# Tuning an antibody against a Sel1 repeat protein

The target is a bacterial Sel1 repeat family protein. Its binding site is mostly helical, with aromatic side chains set among several lysines.

Target sequence: MKSATHATSLFTAIPLSLLLLAGCSSTTQQEEQLNNPDWVMEKVEEAYKKKEYERAFHLLFPVAVAGDARAQYTLGYLYHHGFGVEKDDQQAMQWIQRAAAQGHAKAIKALKNR

Starting antibody Fv: VH: QVQLQQPGAELVQPGTSVRLSCKASGYSFTIYKMHWVKQRPGQGLEWIGEIFPYDGETNYNEKFKTKATLTVDKSSSTAYMQLSSLTSEDSAVYYCTRSNVFYDDFDYWGQGTLVTVSA VL: DIQMTQSPASLSASVGETVTITCRASGNIYNLLAWYQQKQGKSPQLLVYNAKELADGVPSRFSGSESGTQYSLKINSLQPEDFGSYYCQHFFDNPYTFGSGTKLELK

Backbone model:
């Protein structure tokens, strides 16, 4: 959504599937989630404990793209093991490297112990 | 309720091997790493190693690499540690403990197995 | 290997006092540190993770802090159930070493 330079492109956030209605409500929820990464990480842990791995992945991805280092590390973990997404060690490494570049301790640990 | 059940004691002879068990319940066994910790009487704690039950991958403290072998049985949600070539230095309480994937700390511990190596 | 130098080895205190236990890491551990309590005859229990986050159910009189490679556990207004042994542990490099422990005894 933010890549558009015109207000008109605002309506075309990729999650247009969220236009099930009340689409404004859904867009506001995504913005609130991105502004509340602590809450998202708590929900990710809950989903993971319940084996809701696809839900955990979908909660993490926007926050990781937005730059949250904890989310980037955790997303790398999910790619490495194939939790909620097809196993992909190249994606795992890329996300872990982004988290480590921000000083994330577990990401730094993961790179050191490869 | 997360539980890690260990036998209370094992009495073994020097030079033999023993296999310690840790039966997990109350959580998804395969997605949490299991760790083993040694505590000699009146002494501190030593980390032995870890195993990820999902794929069986292990990571050992070099001090214990030839002493301890970590395995899991996913069908019974049980982790095992075999201690080989036992000596009196191996007499200790051995704990199994779980770490969270999002944090490295050990959040649940077994009650420990007291191993006594005596002639 | 990263060593955790824990002090004091023992400490006597009265109910209601405030005490502080410290651990110094011999290298950078990036705050990957936990504090455990072990009561006589029991397994360790997690108190603090990531240097300063309280584990679920741990009373707020416990707090963790850090300065460089030095980490502290503070217990405000000691209660009778707080006496026992305390250990720190780091999780940065293999091996994940523990501090040598602090025995907290009733004066």
């Amino acid at each position: 959504m933010k890549s558009a330079t015109h207000a008109t492109s605002l309506f075309t956030a990729i999650p247009l599937s969220l236009l099930l209605l009340a689409g404004c409500s859904s867009t506001t929820q995504q913005e609130e989630q991105l502004n509340n990464p602590d809450w998202v990480m708590e929900k990710v842990e809950e989903a993971y404990k319940k084996k809701e791995y696809e839900r955990a992945f979908h909660l993490l991805f926007p926050v990781a793209v937005a730059g949250d280092a904890r989310a980037q590390y955790t997303l790398g973990y999910l790619y490495h093991h194939g939790f909620g997404v097809e196993k992909d060690d190249q994606q795992a490494m890329q996300w872990i490297q982004r988290a480590a570049a921000q000083g994330h301790a577990k990401a730094i640990k993961a790179l050191k112990n490869r | 309720q997360v539980q890690l059940q260990q036998p209370g004691a094992e009495l073994v002879q020097p030079g033999t091997s023993v296999r310690l068990s840790c039966k997990a319940s109350g959580y998804s066994f395969t997605i949490y790493k299991m760790h083993w910790v040694k505590q000699r009487p009146g002494q501190g704690l030593e980390w032995i190693g870890e195993i990820f039950p999902y794929d069986g991958e292990t990571n050992y403290n070099e001090k214990f690499k030839t002493k301890a072998t970590l395995t899991v049985d996913k069908s019974s949600s049980t982790a095992y540690m075999q201690l080989s070539s036992l000596t009196s230095e191996d007499s200790a309480v051995y704990y199994c403990t779980r770490s969270n994937v999002f944090y490295d700390d050990f959040d649940y511990w077994g009650q420990g197995t007291l191993v006594t190596v005596s002639a | 290997d990263i060593q955790m130098t824990q002090s004091p080895a023992s400490l006597s205190a009265s109910v209601g006092e405030t005490v502080t236990i410290t651990c110094r890491a011999s290298g950078n551990i990036y705050n990957l540190l936990a504090w455990y309590q072990q009561k006589q005859g029991k397994s360790p229990q997690l108190l603090v993770y990531n240097a300063k986050e309280l584990a679920d159910g741990v009373p707020s009189r416990f707090s963790g802090s850090e300065s460089g490679t030095q980490y502290s556990l503070k217990i405000n207004s000691l209660q009778p159930e707080d006496f026992g042994s305390y250990y720190c542990q780091h999780f940065f490099d293999n091996p994940y070493t523990f501090g040598s422990g602090t025995k907290l005894e009733l004066k």

Numbering runs sequentially along each chain. Antibody residues carry a VH or VL label, and all others belong to the target. Every structure and outcome here is computed, not measured.

At the start, VH Val101 and VH Phe102 in CDR-H3 lie against target Tyr48, while CDR-H2 covers His81 and Phe83. VL meets the stretch from Ala105 to Lys112. Each trial alters the working design, meaning the best so far, and its changes carry forward only if the prediction improves.

## CDR-H3 and the loops around it

Does binding survive proline in place of VH Asp55 and tryptophan in place of VL Phe91 intact?

Prediction: No, it weakens sharply. VH Asp55 only grazes target His81, and VL Phe91 hydrogen-bonds to Lys109 through its backbone. The variant has no reliable pose, so strain from proline or crowding from tryptophan remains a guess.

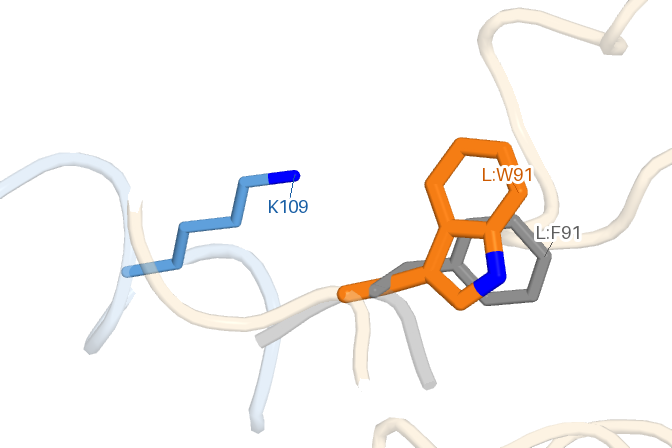
Tryptophan in place of VL Phe91 beside target Lys109, with the old side chain gray, the new one orange and the target blue. In every panel, a dashed line is a polar contact in that particular model; the discussion ignores those that don't recur across predictions.

Should serine in place of VH Phe52, with leucine in place of both VH Phe102 and VL Phe91, go into affinity maturation?

Prediction: No, they seem to undermine binding badly. VH Phe52 normally rests on target His81 and Phe83, and VH Phe102 on Glu45, Tyr48 and Thr74. Removing three rings at once may give up too much contact surface.

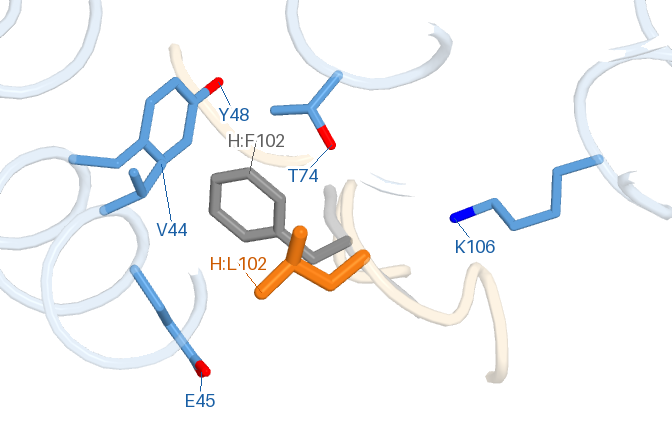
Leucine in place of VH Phe102, near target Glu45, Tyr48 and Thr74.

True or false: binding is looser with phenylalanine in place of VH Tyr32, tyrosine in place of VH Phe102 and histidine in place of VL Phe92?

Prediction: True, much looser. VL Phe92 lies across target Ile108, Lys109 and Lys112, where a smaller, more polar histidine may fit poorly. Tyrosine adds a hydroxyl that CDR-H3 must accommodate, while VH Tyr32 has only a faint contact with Lys49 to lose.

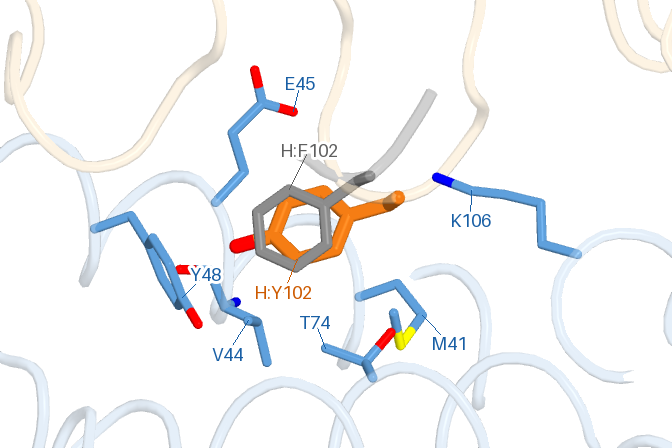
Tyrosine in place of VH Phe102, near target Val44, Glu45 and Tyr48.

Is it true that isoleucine in place of VH Asn100 and glutamine in place of VH Asp104 leave binding unaffected?

Prediction: No, it drops steeply. VH Asp104 forms salt bridges with target Lys106 and Lys109, which neutral glutamine cannot reproduce. That is a plausible cause, though the change at VH Asn100, which skims Glu45, may contribute.

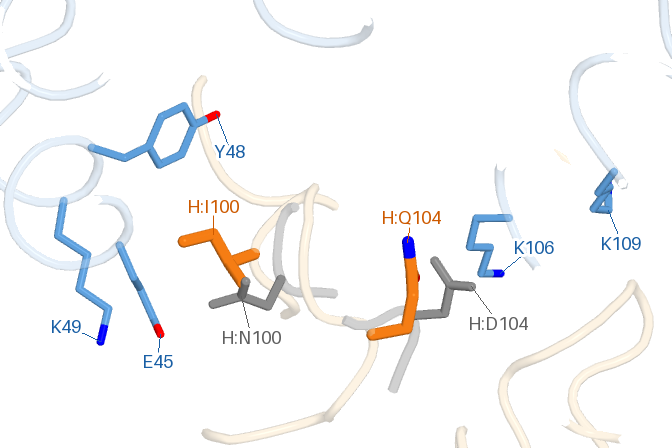
Glutamine in place of VH Asp104 and isoleucine in place of VH Asn100, with target Glu45, Lys106 and Lys109.

## CDR-H1 and the surface around target Tyr48

Does binding survive arginine in place of VH Ile31 and leucine in place of VH Phe102 intact?

Prediction: No, it weakens. Arginine keeps isoleucine's contact with target Tyr48, adds a backbone hydrogen bond to it, hydrogen-bonds to Tyr53 and reaches Phe83. Leucine keeps Thr74 and gains a backbone hydrogen bond to Lys106, but lets go of Glu45 and Tyr48. The new contacts may not repay the loss of the ring.

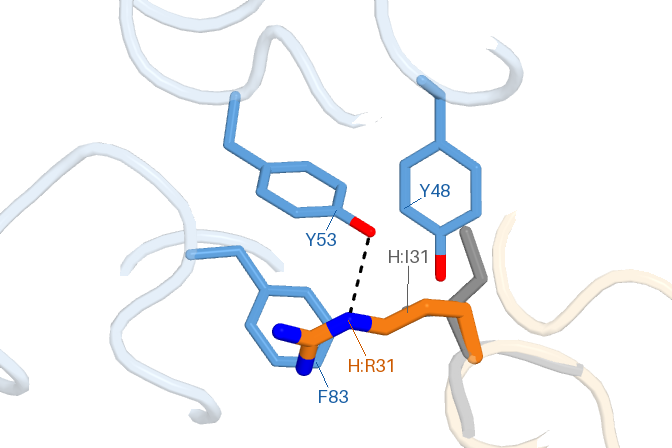
Arginine in place of VH Ile31, with target Tyr48, Tyr53 and Phe83.

Should glycine in place of VH Ile31, phenylalanine in place of VH Tyr54 and arginine in place of VH Asp105 go forward?

Prediction: No, binding seems to suffer greatly. Glycine has no side chain to lay against target Tyr48, although phenylalanine could still meet Phe83. VH Asp105 has no lasting target contact, but reversing its charge may be costly near so many lysines.

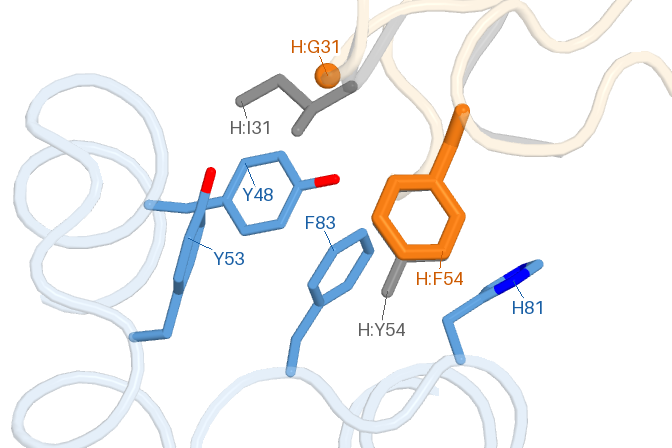
Phenylalanine in place of VH Tyr54 and glycine in place of VH Ile31, overlaid on the working design's pose with target Tyr48 and Phe83.

True or false: lysine in place of VH Ile31 and valine in place of VL Phe92 loosen binding?

Prediction: True, by a wide margin. Lysine puts a charge where isoleucine meets target Tyr48, and valine is probably too short to span Ile108, Lys109 and Lys112. With no dependable structure for the variant, either could be responsible.

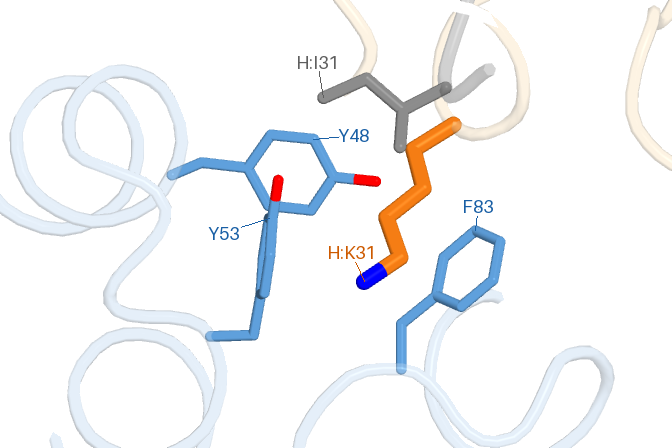
Lysine in place of VH Ile31, with target Tyr48, Tyr53 and Phe83.

## The CDR-H3 tip and the flanking aromatics

Is it true that glutamate in place of VH Ser28, serine in place of VH Phe102 and glycine in place of VL Tyr96 leave binding unaffected?

Prediction: No, it falls a long way. Serine removes the ring beside target Tyr48, and glycine removes a side chain that both leans on Lys109 and hydrogen-bonds to it. Any attraction between glutamate and nearby Lys51 appears insufficient to compensate.

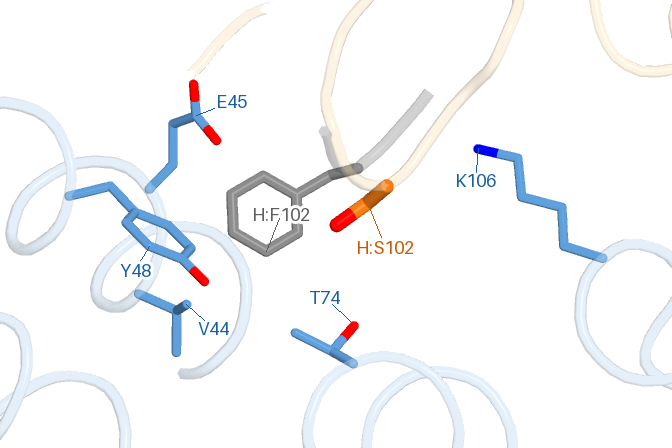
Serine in place of VH Phe102, near target Glu45, Tyr48 and Thr74.

Does binding hold up with tyrosine in place of both VH Ile31 and VH Phe102, plus alanine in place of VH Val101?

Prediction: No, it weakens severely. All three original residues touch target Tyr48, and VH Val101 also meets Tyr77. Enlarging two while shrinking the third may spoil their shared fit.

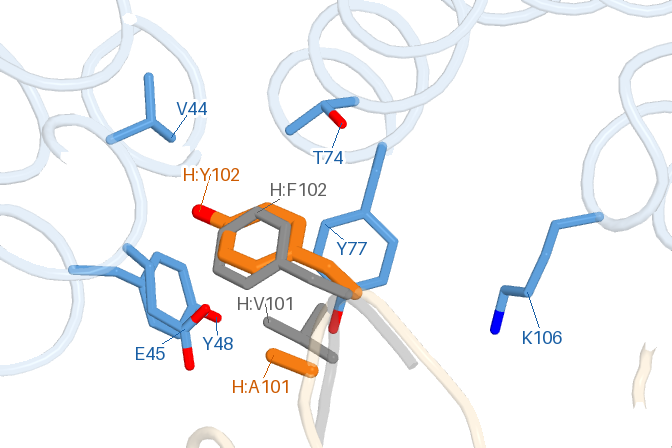
Tyrosine in place of VH Phe102 and alanine in place of VH Val101, with target Tyr48 and Tyr77.

Should serine in place of VH Asn100, tryptophan in place of VH Phe102 and valine in place of VL Phe92 join the working design?

Prediction: No, they seem to erode binding heavily. Tryptophan may be too bulky for the space by target Glu45, Tyr48 and Thr74. However, the same valine appears in an earlier poor variant, and serine's effect is unknown, so the larger ring cannot be singled out.

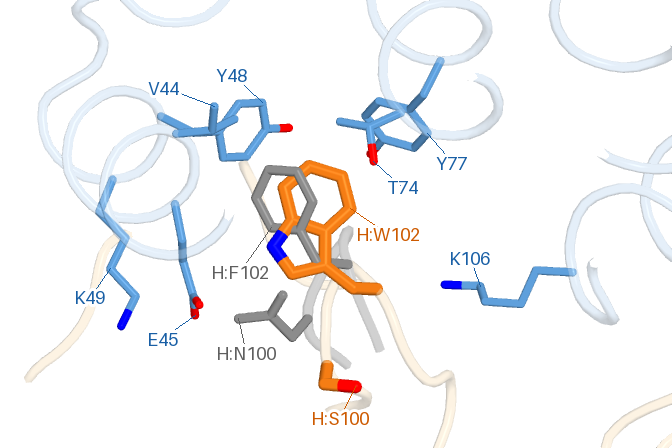
Tryptophan in place of VH Phe102 and serine in place of VH Asn100, with target Glu45, Tyr48 and Lys49.

True or false: tyrosine in place of VH Phe52, with aspartate in place of both VL Leu32 and VL Phe92, gives a weaker binder?

Prediction: True, far weaker. Acids might seem natural partners for a lysine-rich helix, but VL Leu32 sits on target Ala105 and VL Phe92 on Ile108. These nonpolar surfaces probably favor nonpolar partners. The extra hydroxyl near His81 and Phe83 may also matter.

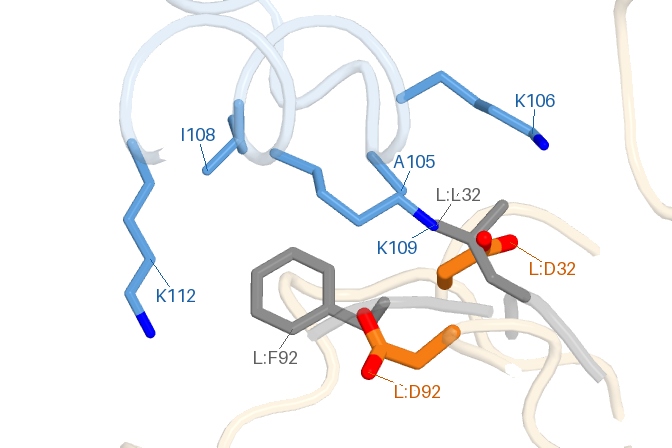
Aspartate in place of VL Phe92 and VL Leu32, with target Ala105, Ile108 and Lys109.

Is binding unaffected by phenylalanine in place of VH Tyr54, tyrosine in place of VH Phe102 and serine in place of VL Asp93?

Prediction: No, it drops sharply. The two aromatic changes only remove or add a hydroxyl, while serine gives up a salt bridge to target Lys112. Every variant with tyrosine in place of VH Phe102 fares badly, suggesting that its hydroxyl is unwelcome.

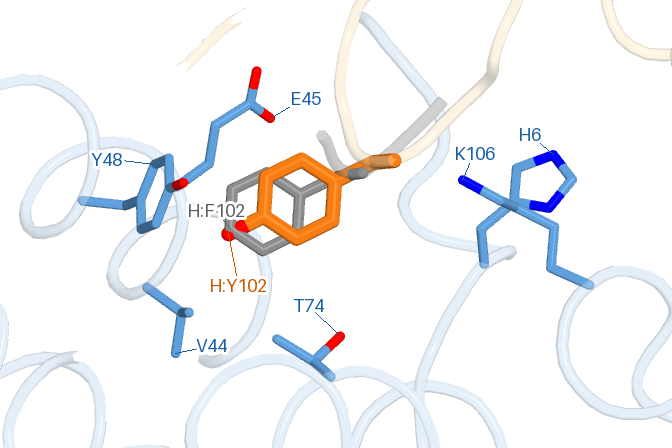
Tyrosine in place of VH Phe102, near target Glu45, Tyr48 and Thr74.

Does binding survive phenylalanine in place of VH Tyr103, histidine in place of VH Asp104 and glutamine in place of VL Tyr96 intact?

Prediction: No, it weakens greatly. VH Tyr103 only brushes the target, but VH Asp104 and VL Tyr96 both hold Lys109. Losing the acid and the ring together probably leaves that lysine poorly partnered.

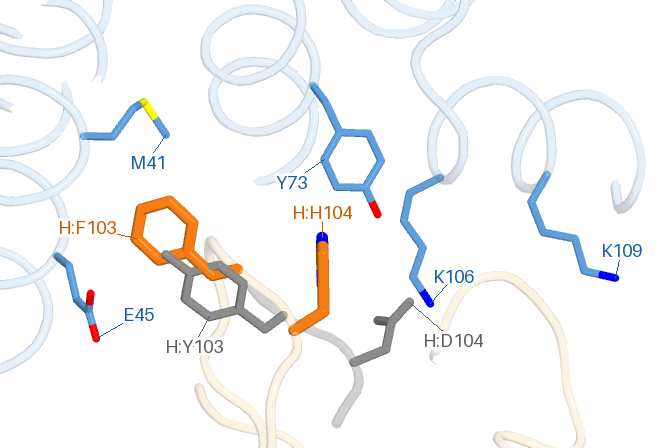
Histidine in place of VH Asp104 and phenylalanine in place of VH Tyr103, with target Glu45, Lys106 and Lys109.

Should leucine in place of VH Phe52, threonine in place of VH Tyr54 and lysine in place of VH Phe102 go into affinity maturation?

Prediction: No, they seem to reduce binding. Threonine still touches target Phe83, but leucine retains only His81. Lysine abandons Glu45, Tyr48 and Thr74 and merely grazes Lys106. Thinner packing in both loops is the likely cost.

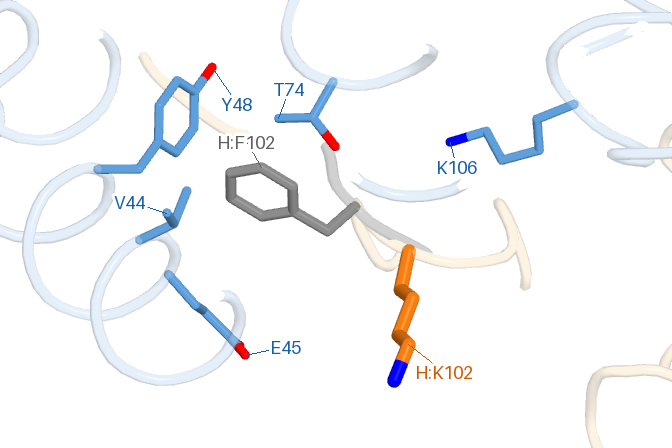
Lysine in place of VH Phe102, with target Glu45, Tyr48 and Lys106.

## Target Lys49, Lys51 and the interface rim

True or false: alanine in place of VH Ser28 and aspartate in place of VH Asn100 make binding less tight?

Prediction: False, it becomes tighter. Where asparagine only skims target Glu45, aspartate forms a salt bridge with Lys49, and VH Tyr32 now rests against that lysine too. The pairing may outweigh repulsion from nearby Glu45. Alanine touches Lys49 and Lys51 only lightly, but its contribution cannot be separated out. Both changes enter the working design.

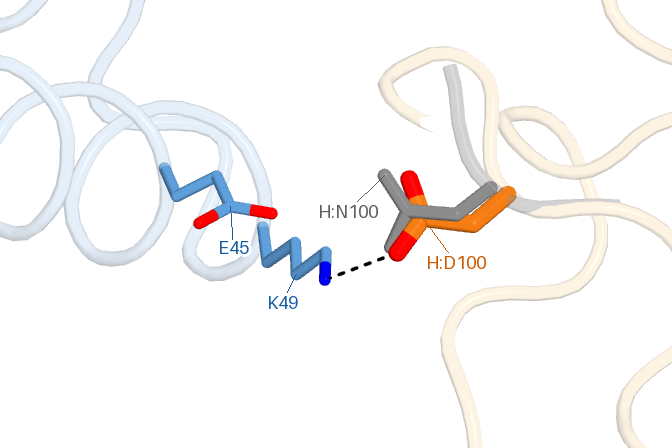
Aspartate in place of VH Asn100, with target Glu45 and Lys49.

Is it true that proline in place of VH Ile31, histidine in place of VH Tyr54 and methionine in place of VL Phe91 leave binding unaffected?

Prediction: No, it rises. Proline keeps contact with target Tyr48, trades Lys49 for Lys51 and gains a backbone hydrogen bond to Tyr48, perhaps by steadying CDR-H1. Histidine stays on Phe83 and hydrogen-bonds to the backbone of His81. Methionine preserves the backbone bond to Lys109. Elsewhere, VH Ala28 settles against Lys51, VH Phe52 against Phe83 and VL Leu32 against Lys106. All three changes carry forward, with the credit belonging to the set.

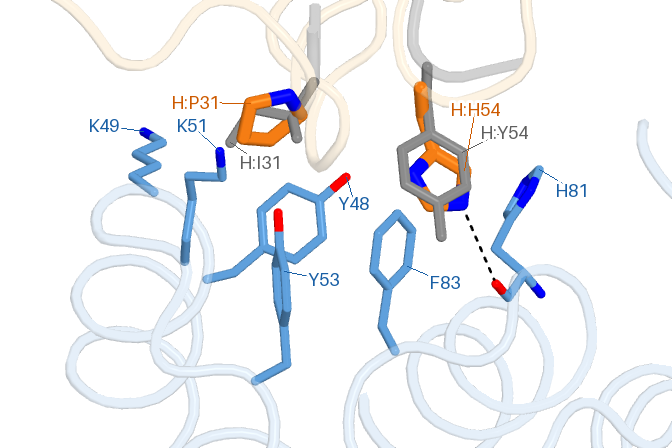
Proline in place of VH Ile31 and histidine in place of VH Tyr54, with target Tyr48, Lys51, His81 and Phe83.

Does binding survive glycine in place of VH Thr30 and arginine in place of VL Leu32 intact?

Prediction: No, it weakens sharply. In the working design, VH Thr30 hydrogen-bonds to target Lys51, and VL Leu32 nestles among Ala105, Lys106 and Lys109. The variant cannot be placed reliably, but glycine may loosen its loop and arginine may repel the lysines.

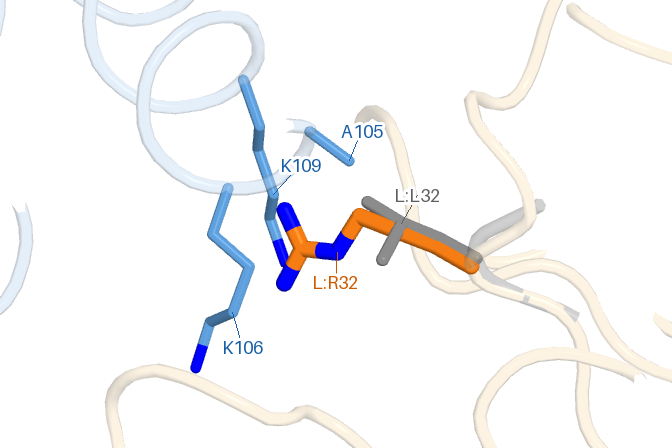
Arginine in place of VL Leu32, overlaid on the working design's pose with target Ala105, Lys106 and Lys109.

Should glutamine in place of VH Tyr32, leucine in place of VH Ser99 and asparagine in place of VL Glu53 go forward?

Prediction: Yes, they seem to boost binding, and all three are kept. The contacts do not explain why. Glutamine touches target Lys49 less than tyrosine does, and the other two positions have no steady target contact before or after. VH His54 even loses its hydrogen bond to His81, while VH Phe102 leaves Thr74 and VL Leu32 leaves Lys106.

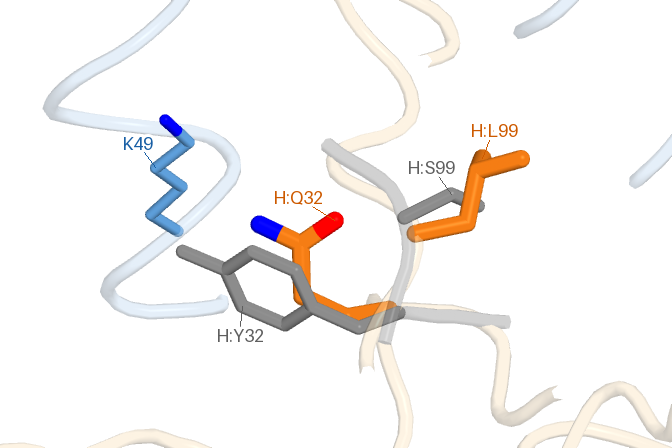
Glutamine in place of VH Tyr32 and leucine in place of VH Ser99, with target Lys49.

## The whole interface

The best design combines the three retained sets of changes. It is predicted to bind far better than the starting antibody, and its interface is modelled with confidence.

Final sequence: VH: QVQLQQPGAELVQPGTSVRLSCKASGYAFTPQKMHWVKQRPGQGLEWIGEIFPHDGETNYNEKFKTKATLTVDKSSSTAYMQLSSLTSEDSAVYYCTRLDVFYDDFDYWGQGTLVTVSA VL: DIQMTQSPASLSASVGETVTITCRASGNIYNLLAWYQQKQGKSPQLLVYNAKNLADGVPSRFSGSESGTQYSLKINSLQPEDFGSYYCQHMFDNPYTFGSGTKLELK

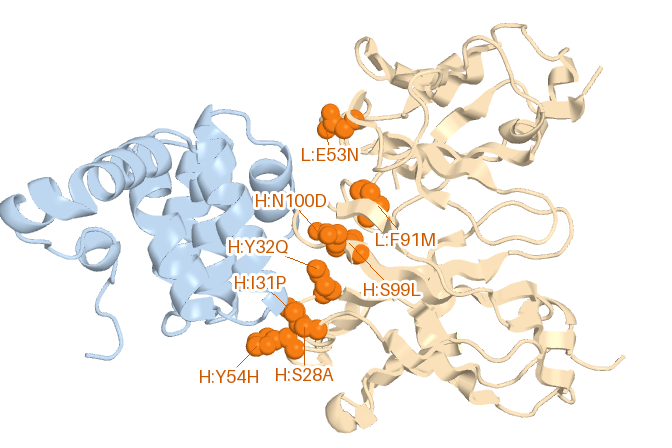
The final complex, with the target pale blue, the antibody pale orange and side chains that differ from the start as orange spheres.

Around target Tyr48, the predictions favor nonpolar packing from VH Pro31, VH Val101 and VH Phe102, supported by backbone hydrogen bonds. They favor rings against His81 and Phe83, supplied by VH Phe52 and VH His54. Along the stretch from Ala105 to Lys112, they favor the hydrophobic surfaces of VL Tyr30, VL Leu32, VL Phe92 and VL Tyr96.

Acids are favored where they can pair with a lysine: VH Asp100 with target Lys49, and VH Asp104 with Lys106 and Lys109.

The predictions argue against replacing VH Phe102, neutralizing VH Asp104, shrinking VL Phe92 or VL Tyr96, or putting either charge in place of VL Leu32. Because every trial combines changes, each of these preferences is an inference. Together they suggest keeping the hydrophobic contacts and adding negative charge only where it displaces none of them.